# Binder variants against large ribosomal subunit protein mL53

The target is large ribosomal subunit protein mL53 from Clupeocephala.

Target sequence: MAASRGAVVLKTVKKIIVQFCPFESNVRSTREFLIVVGSEKARATNMNCEVITEVKHDRSEPTIDITFLDGERLLMKGSKLTTQELLSALQTRCSAKDPQAKAGDKK

Starting minibinder sequence: SLLERQIAALQRRIRAVAAKDRIEVKFYYNPKDAGGLSYREWLQQLKDLLIDWAEYMEREFREADAADAGLANNN

Folding the sequences together gives this model.
Amino acid sequence: MAASRGAVVLKTVKKIIVQFCPFESNVRSTREFLIVVGSEKARATNMNCEVITEVKHDRSEPTIDITFLDGERLLMKGSKLTTQELLSALQTRCSAKDPQAKAGDKK
Amino acid sequence: SLLERQIAALQRRIRAVAAKDRIEVKFYYNPKDAGGLSYREWLQQLKDLLIDWAEYMEREFREADAADAGLANNN
């Protein structure tokens, strides 16, 4: 049970773009975020959510750009945030937009 | 060239892993971003990074999917 990492709910999310340069040392949380939101469990919560990974080789800082169904945008800079901070920011916004998203979603 | 072919194969490998979960992968490699590296050195660096990332994605998604399958129908 506790081994499940933050099965996130993407119900209110339209698109997630995860961008990073793989050789930068500050991309760990961004790569881990991608694994969580790209996992089979997370994707099943919204089959229409677009997940795009942009892989660069230009020393850019990692970013996570989320567009919600209501048009709100959330842009996170992954270089200073832990994986849990990134996931919490996403889940807080999702919960605010759909009060039932997390509480009622368990198959 | 050999390096370019190896990079293209790695890109296909990465896309195949991501496609399982309908993740689109876009590669944005502009040689002008090489800094002080020659084109060949820049491609070699890119190859090494793509190998690392391909192995990371394959492992992490495989482990995540195995955990989910084990939880769902574990004996």

All structures and binding outcomes here are computed predictions, not measurements.

## Variant 1

Q: Do the binder swaps p.Glu63Arg and p.Ala64Val weaken or strengthen the starting design's predicted grip?

A: They strengthen it. In the binder's second helix, Val64 reaches target Ile35, where alanine made no steady contact, while position 63 stays clear of the target. Binder Trp53 also gains contact with target Pro22. Added nonpolar contact is a plausible cause, though neither swap is tested alone. This variant becomes the reference, the best design so far, on which later swaps are made.

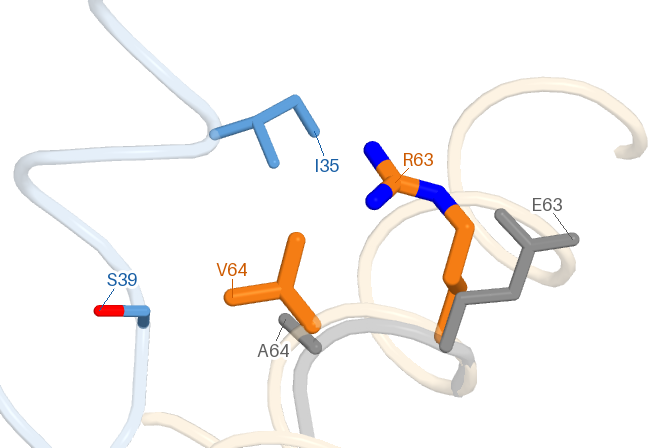
The p.Ala64Val and p.Glu63Arg swaps, with old side chains gray, new ones orange, and target Ile35 and Ser39 blue. In every panel, a dashed line is a polar contact in that particular model; the text counts only contacts that most of the models share.

## Variant 2

Q: Should p.Trp53Leu be carried forward?

A: Yes; it is predicted to boost binding and joins the reference. From the binder's second helix, tryptophan lies against target Phe20, Pro22, Arg31 and Leu34; leucine meets Phe20 and Val55. The smaller hydrophobic side chain may fit this mostly nonpolar patch more comfortably, even though binder Glu24 loses touch with target Ile52.

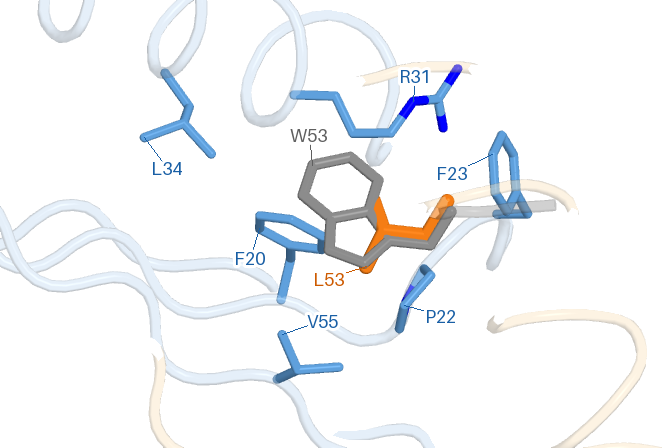
The p.Trp53Leu swap among target Phe20, Pro22, Arg31, Leu34 and Val55.

## Variant 3

Q: Any binding penalty from p.Ile23Tyr?

A: Yes, a large predicted penalty. Binder Ile23, in the loop before the strand, rests against target Gly38 and Val51. With tyrosine, the binder cannot be placed reliably on the target. A bulky, polar-tipped ring may be too much for this space. The reference keeps isoleucine.

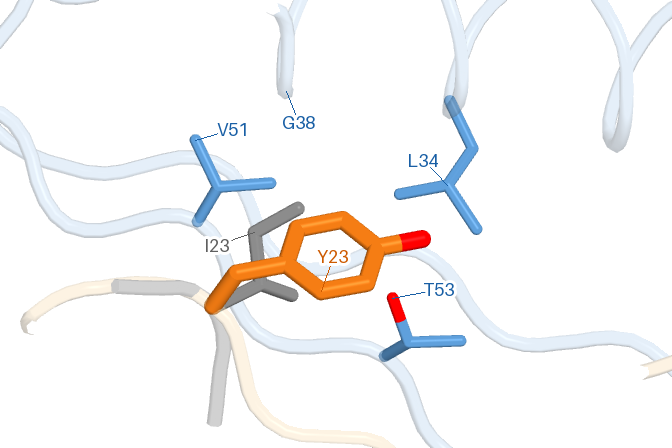
The p.Ile23Tyr swap near target Leu34, Gly38, Val51 and Thr53.

## Variant 4

Q: What's the binding verdict on p.Phe27Met with p.Asp65Gln?

A: Unfavorable: much weaker predicted binding, so both are dropped. In the reference, Phe27 on the binder's strand contacts target Val55, while Asp65 in its second helix hydrogen-bonds to the backbone of target Glu40 despite their like charges. The variant yields no trustworthy arrangement of the complex, and the loss cannot be assigned to either swap.

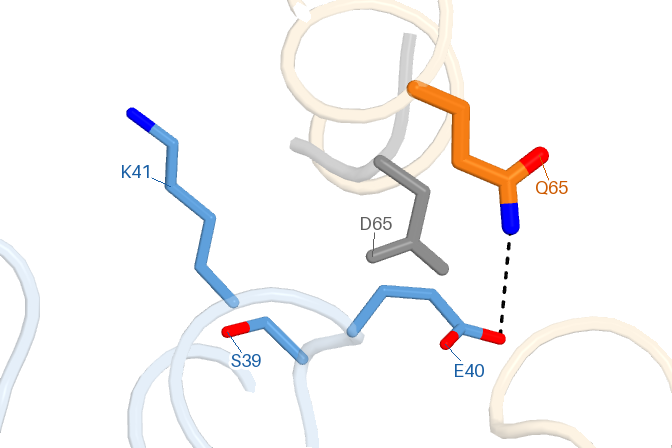
The p.Asp65Gln swap beside target Ser39, Glu40 and Lys41.

## Variant 5

Q: Up, down or flat: how does p.Phe27Tyr affect predicted binding?

A: Down, sharply. Binder Phe27 sits against target Val55, which tyrosine only grazes. Binder Asp21 and Arg22 also lose their backbone hydrogen bonds to target Arg43, and binder Ile23 leaves target Gly38. The added hydroxyl may suit this nonpolar spot poorly and shift the neighboring segment. Phenylalanine stays.

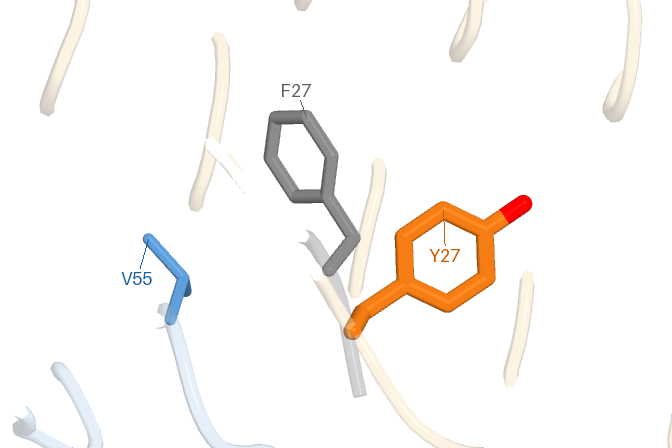
The p.Phe27Tyr swap with target Val55.

## Variant 6

Q: How is p.Tyr28Gln expected to bind relative to the reference?

A: Likely far worse, and it is set aside. Binder Tyr28 pairs its backbone with target Val55, strand to strand, and lays its ring against target Glu54 and Lys56. With glutamine, no dependable binding position emerges. The polar amide presumably covers the carbon stems of these charged residues less well.

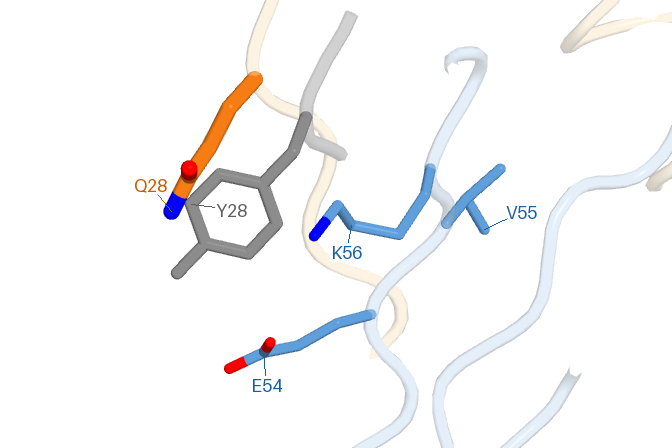
The p.Tyr28Gln swap opposite target Glu54, Val55 and Lys56.

## Variant 7

Q: Does p.Leu46Pro weaken or strengthen the modelled grip?

A: It weakens it, so leucine stays. Both residues touch target His57, binder Tyr28 gains a backbone hydrogen bond to that histidine, and binder Asp33 no longer sits near the like charge of target Asp58. These contacts do not explain the loss. Proline may instead strain the binder's second helix.

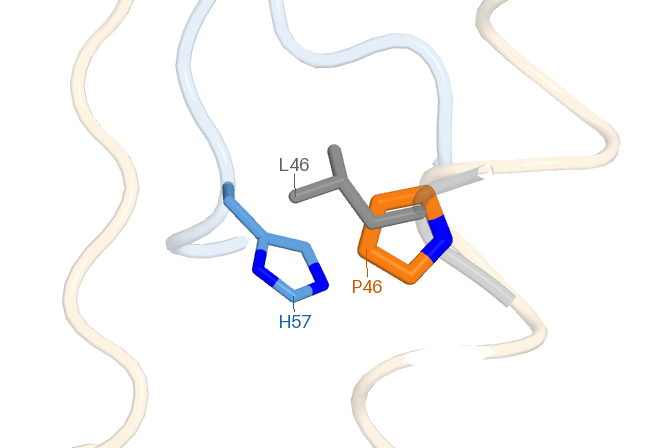
The p.Leu46Pro swap next to target His57.

## Variant 8

Q: Should p.Asp21His go into the next round?

A: Yes; it is expected to improve binding and enters the reference. In the binder's first helix, histidine keeps aspartate's contact with target Gly38 and backbone hydrogen bond to Arg43, and also reaches Ser39. Its ring may cover the end of this target helix better. Elsewhere, binder Asp68 gains a salt bridge to target Arg5, while binder Ile23 parts from target Gly38.

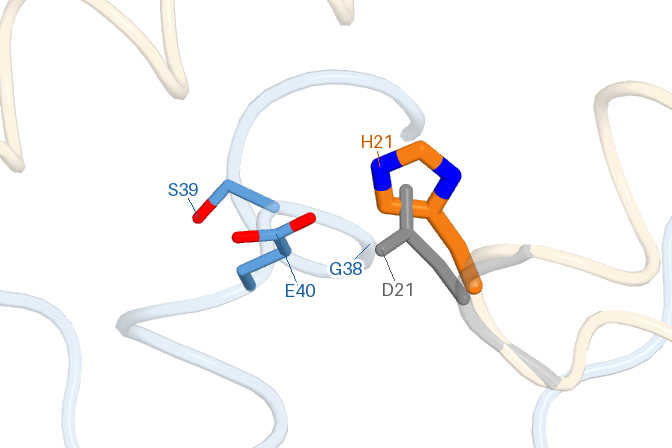
The p.Asp21His swap near target Gly38, Ser39 and Glu40.

## Variant 9

Q: Does p.Ile23His carry a binding penalty?

A: Yes, a penalty is predicted, and isoleucine remains. Binder Ile23 touches target Val51; histidine adds Leu34, Ile52 and Thr53, hydrogen-bonding to the last. The salt bridge from binder Asp68 to target Arg5 disappears. More contacts need not mean a better fit: as with tyrosine, a polar ring seems ill suited here.

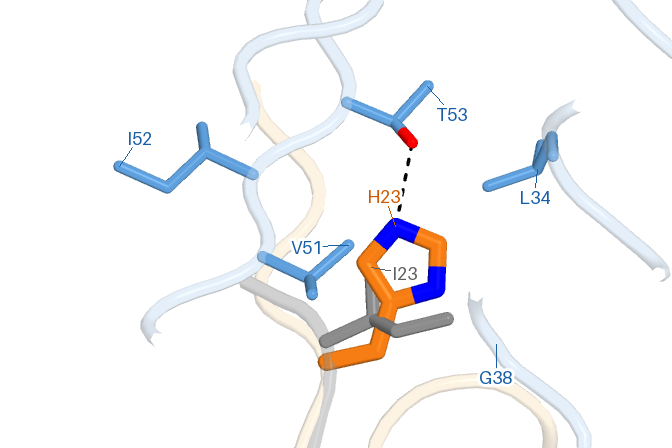
The p.Ile23His swap among target Leu34, Val51, Ile52 and Thr53.

## Variant 10

Q: What's the verdict on p.Lys26Arg?

A: Indifferent: no real change in computed binding. On the binder's strand, either residue touches target Ile52 and pairs its backbone with Thr53 and Val55. Arginine adds a salt bridge to target Glu54, which may be worth little in competition with water. The reference retains lysine.

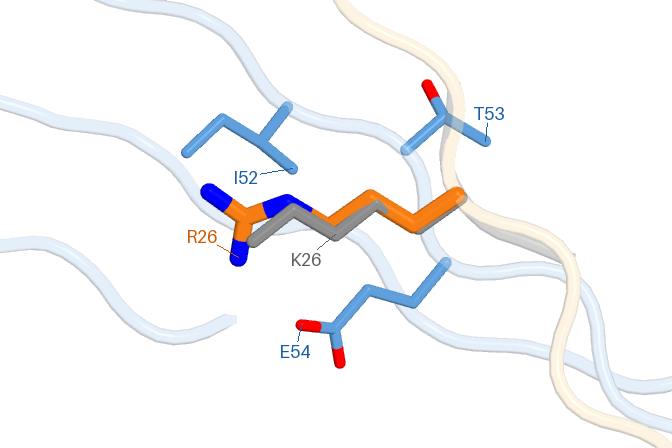
The p.Lys26Arg swap alongside target Ile52, Thr53 and Glu54.

## Variant 11

Q: Up, down or flat: where do p.Tyr29Phe and p.Ala67Leu take predicted binding?

A: Up, and both join the reference. In the loop after the binder's strand, Tyr29 contacts only target His57, whereas phenylalanine also meets Val55 and Lys56. Binder Asp48 and Asp52 gain contact with target Phe23. Position 67, in the binder's second helix, makes no lasting contact either way. Losing the hydroxyl may let the ring settle closer, but leucine could contribute indirectly.

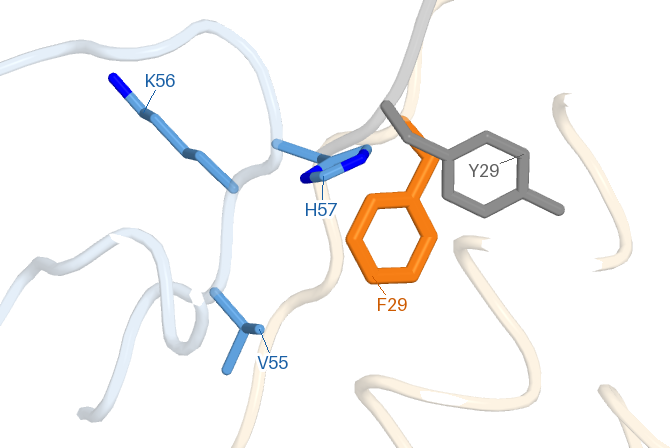
The p.Tyr29Phe swap beside target Val55, Lys56 and His57.

## Variant 12

Q: What binding outcome is expected from p.Leu71Ile?

A: Likely comparable to the reference, which is unchanged. Neither side chain steadily touches the target from this loop near the binder's C-terminus, so exchanging similar residues probably matters little.

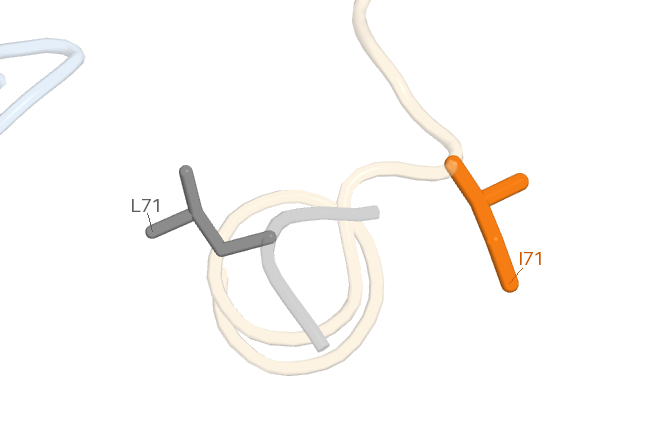
The p.Leu71Ile swap, with the old binder laid onto the new pose and no target residue close enough to draw.

## Variant 13

Q: Do p.Tyr28Phe and p.Tyr56Phe loosen or tighten the predicted grip?

A: Neither; it is essentially unchanged. Binder position 28 keeps its contacts with target Glu54 and Lys56 and its backbone pairing with Val55. Position 56, in the binder's second helix, still leans on target Arg31 and Ile35. The rings appear to matter more than the hydroxyls. The reference keeps both tyrosines.

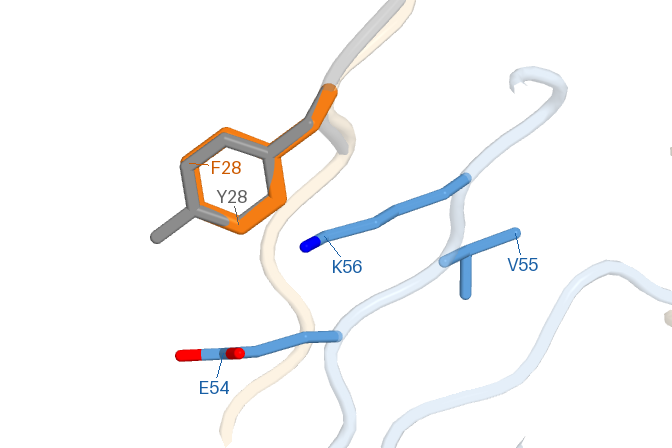
The p.Tyr28Phe swap opposite target Glu54, Val55 and Lys56.

## Variant 14

Q: Should p.His21Asp and p.Tyr28Gln be carried forward?

A: No; they are predicted to undermine binding severely. Both binder positions keep their backbone hydrogen bonds, but position 21 loses target Gly38 and Ser39, and position 28 loses target Glu54. Binder Arg22 and Asp48 also stop resting against target Arg43 and Phe23, respectively. Variants 6 and 8 suggest that both swaps contribute.

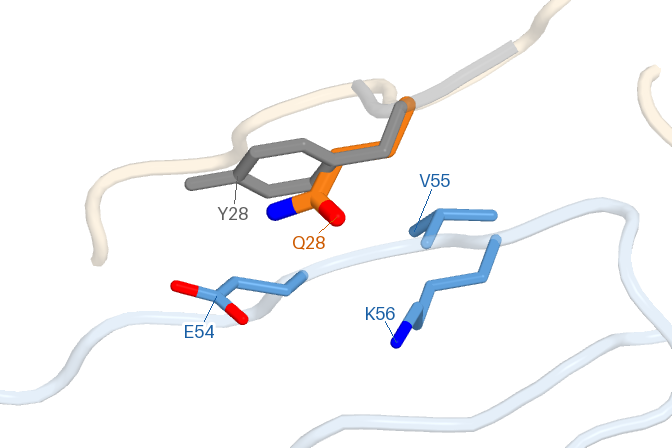
The p.Tyr28Gln swap with target Glu54, Val55 and Lys56.

## Variant 15

Q: Any predicted binding penalty from p.Asp68Asn?

A: None, and no bonus either. Late in the binder's second helix, asparagine preserves contact with target Lys41 but gives up the salt bridge to target Arg5, suggesting that this bridge adds little. Aspartate stays in the reference.

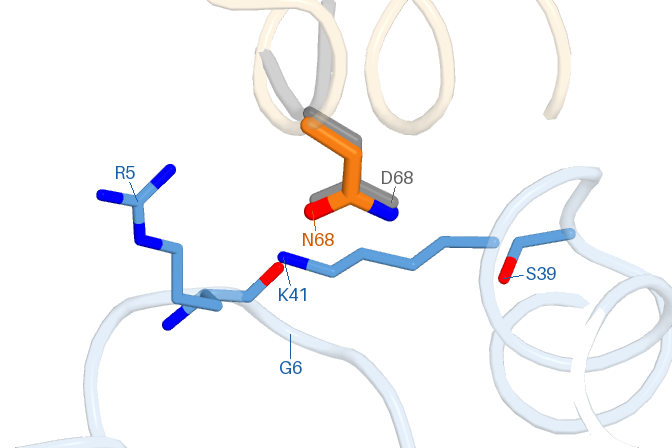
The p.Asp68Asn swap near target Arg5 and Lys41.

## Variant 16

Q: What's the binding verdict on p.Leu49Gly?

A: Favorable: stronger predicted binding, making this the reference. Leu49, in the binder's second helix, contacts target Pro22, Phe23 and His57; glycine merely brushes the first two. Binder Trp42 gains hydrogen bonds with target His57, binder Gln45 trades its bond to that histidine for contact with target Phe23, and binder Asp52 leaves Phe23. Removing bulk may let the helix seat better against these target loops, although glycine usually destabilizes helices.

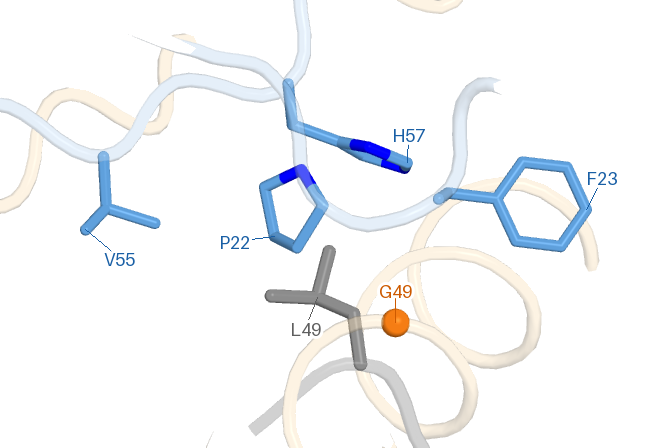
The p.Leu49Gly swap among target Pro22, Phe23, Val55 and His57.

## Variant 17

Q: Up, down or flat: how does p.Tyr28Met affect computed binding?

A: Flat, so tyrosine stays. Methionine likewise lies along target Glu54 and Lys56 and pairs its backbone with Val55, while binder Lys26 gains contact with target Glu54. Alongside the phenylalanine and glutamine results, this suggests a need for nonpolar surface, aromatic or not.

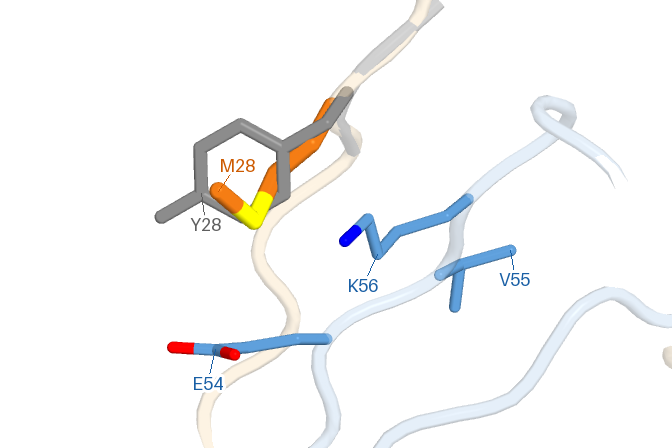
The p.Tyr28Met swap opposite target Glu54, Val55 and Lys56.

## Variant 18

Q: What binding outcome is expected from p.Arg22Gly with p.Leu53Phe?

A: Likely comparable to the reference, and neither is adopted. Binder loop residue Arg22 touches target Met47 and makes a backbone hydrogen bond to the like-charged Arg43; glycine only skims target Arg43 and Val51. At binder position 53, phenylalanine keeps target Phe20 and Pro22 and exchanges Val55 for Leu34 and Thr53. The swaps may each be neutral or may offset one another.

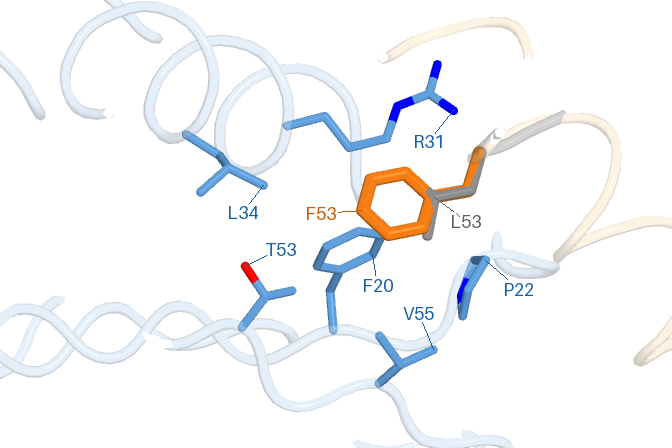
The p.Leu53Phe swap among target Phe20, Pro22, Leu34, Thr53 and Val55.

## What the target wants from a binder

Variant 16 is the best overall, with far better predicted binding than the start and a confidently modelled interface. It carries p.Asp21His, p.Tyr29Phe, p.Leu49Gly, p.Trp53Leu, p.Glu63Arg, p.Ala64Val and p.Ala67Leu.

Its sequence: SLLERQIAALQRRIRAVAAKHRIEVKFYFNPKDAGGLSYREWLQQLKDGLIDLAEYMEREFRRVDALDAGLANNN

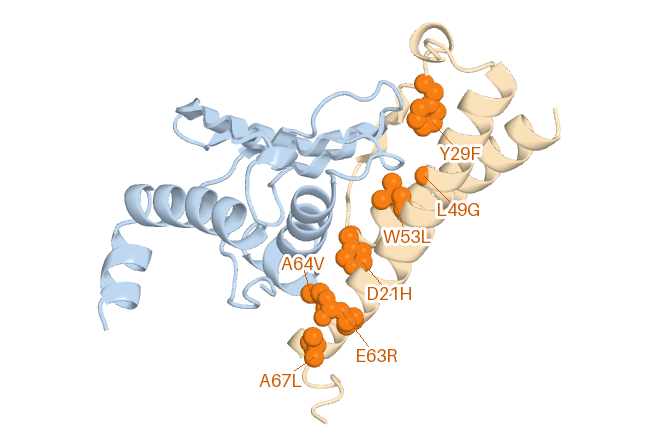
The whole final complex, with the target pale blue, the binder pale orange, and side chains that differ from the start as orange spheres.

The predictions favor a binder strand whose positions 24, 26 and 28 pair with the backbone of target Val51, Thr53 and Val55. Around that strand they favor histidine at 21, aliphatic isoleucine at 23, phenylalanine at 27, and a sizeable, largely nonpolar side chain at 28. Phenylalanine at 29 is supported only as part of a pair.

The binder's second helix supplies most of the remaining interface: Trp42 and Leu46 meet target His57, Asp52 forms a salt bridge with target Arg31, and Tyr56, Phe61 and Val64 cover target Ile35. Here the predictions favor glycine over leucine at 49, and leucine over tryptophan at 53.

They disfavor polar rings at binder position 23, tyrosine at 27, glutamine at 28 and proline at 46. Salt bridges from positions 26 and 68 make little predicted difference, so well-fitted nonpolar contact appears to count for more than these charge pairs.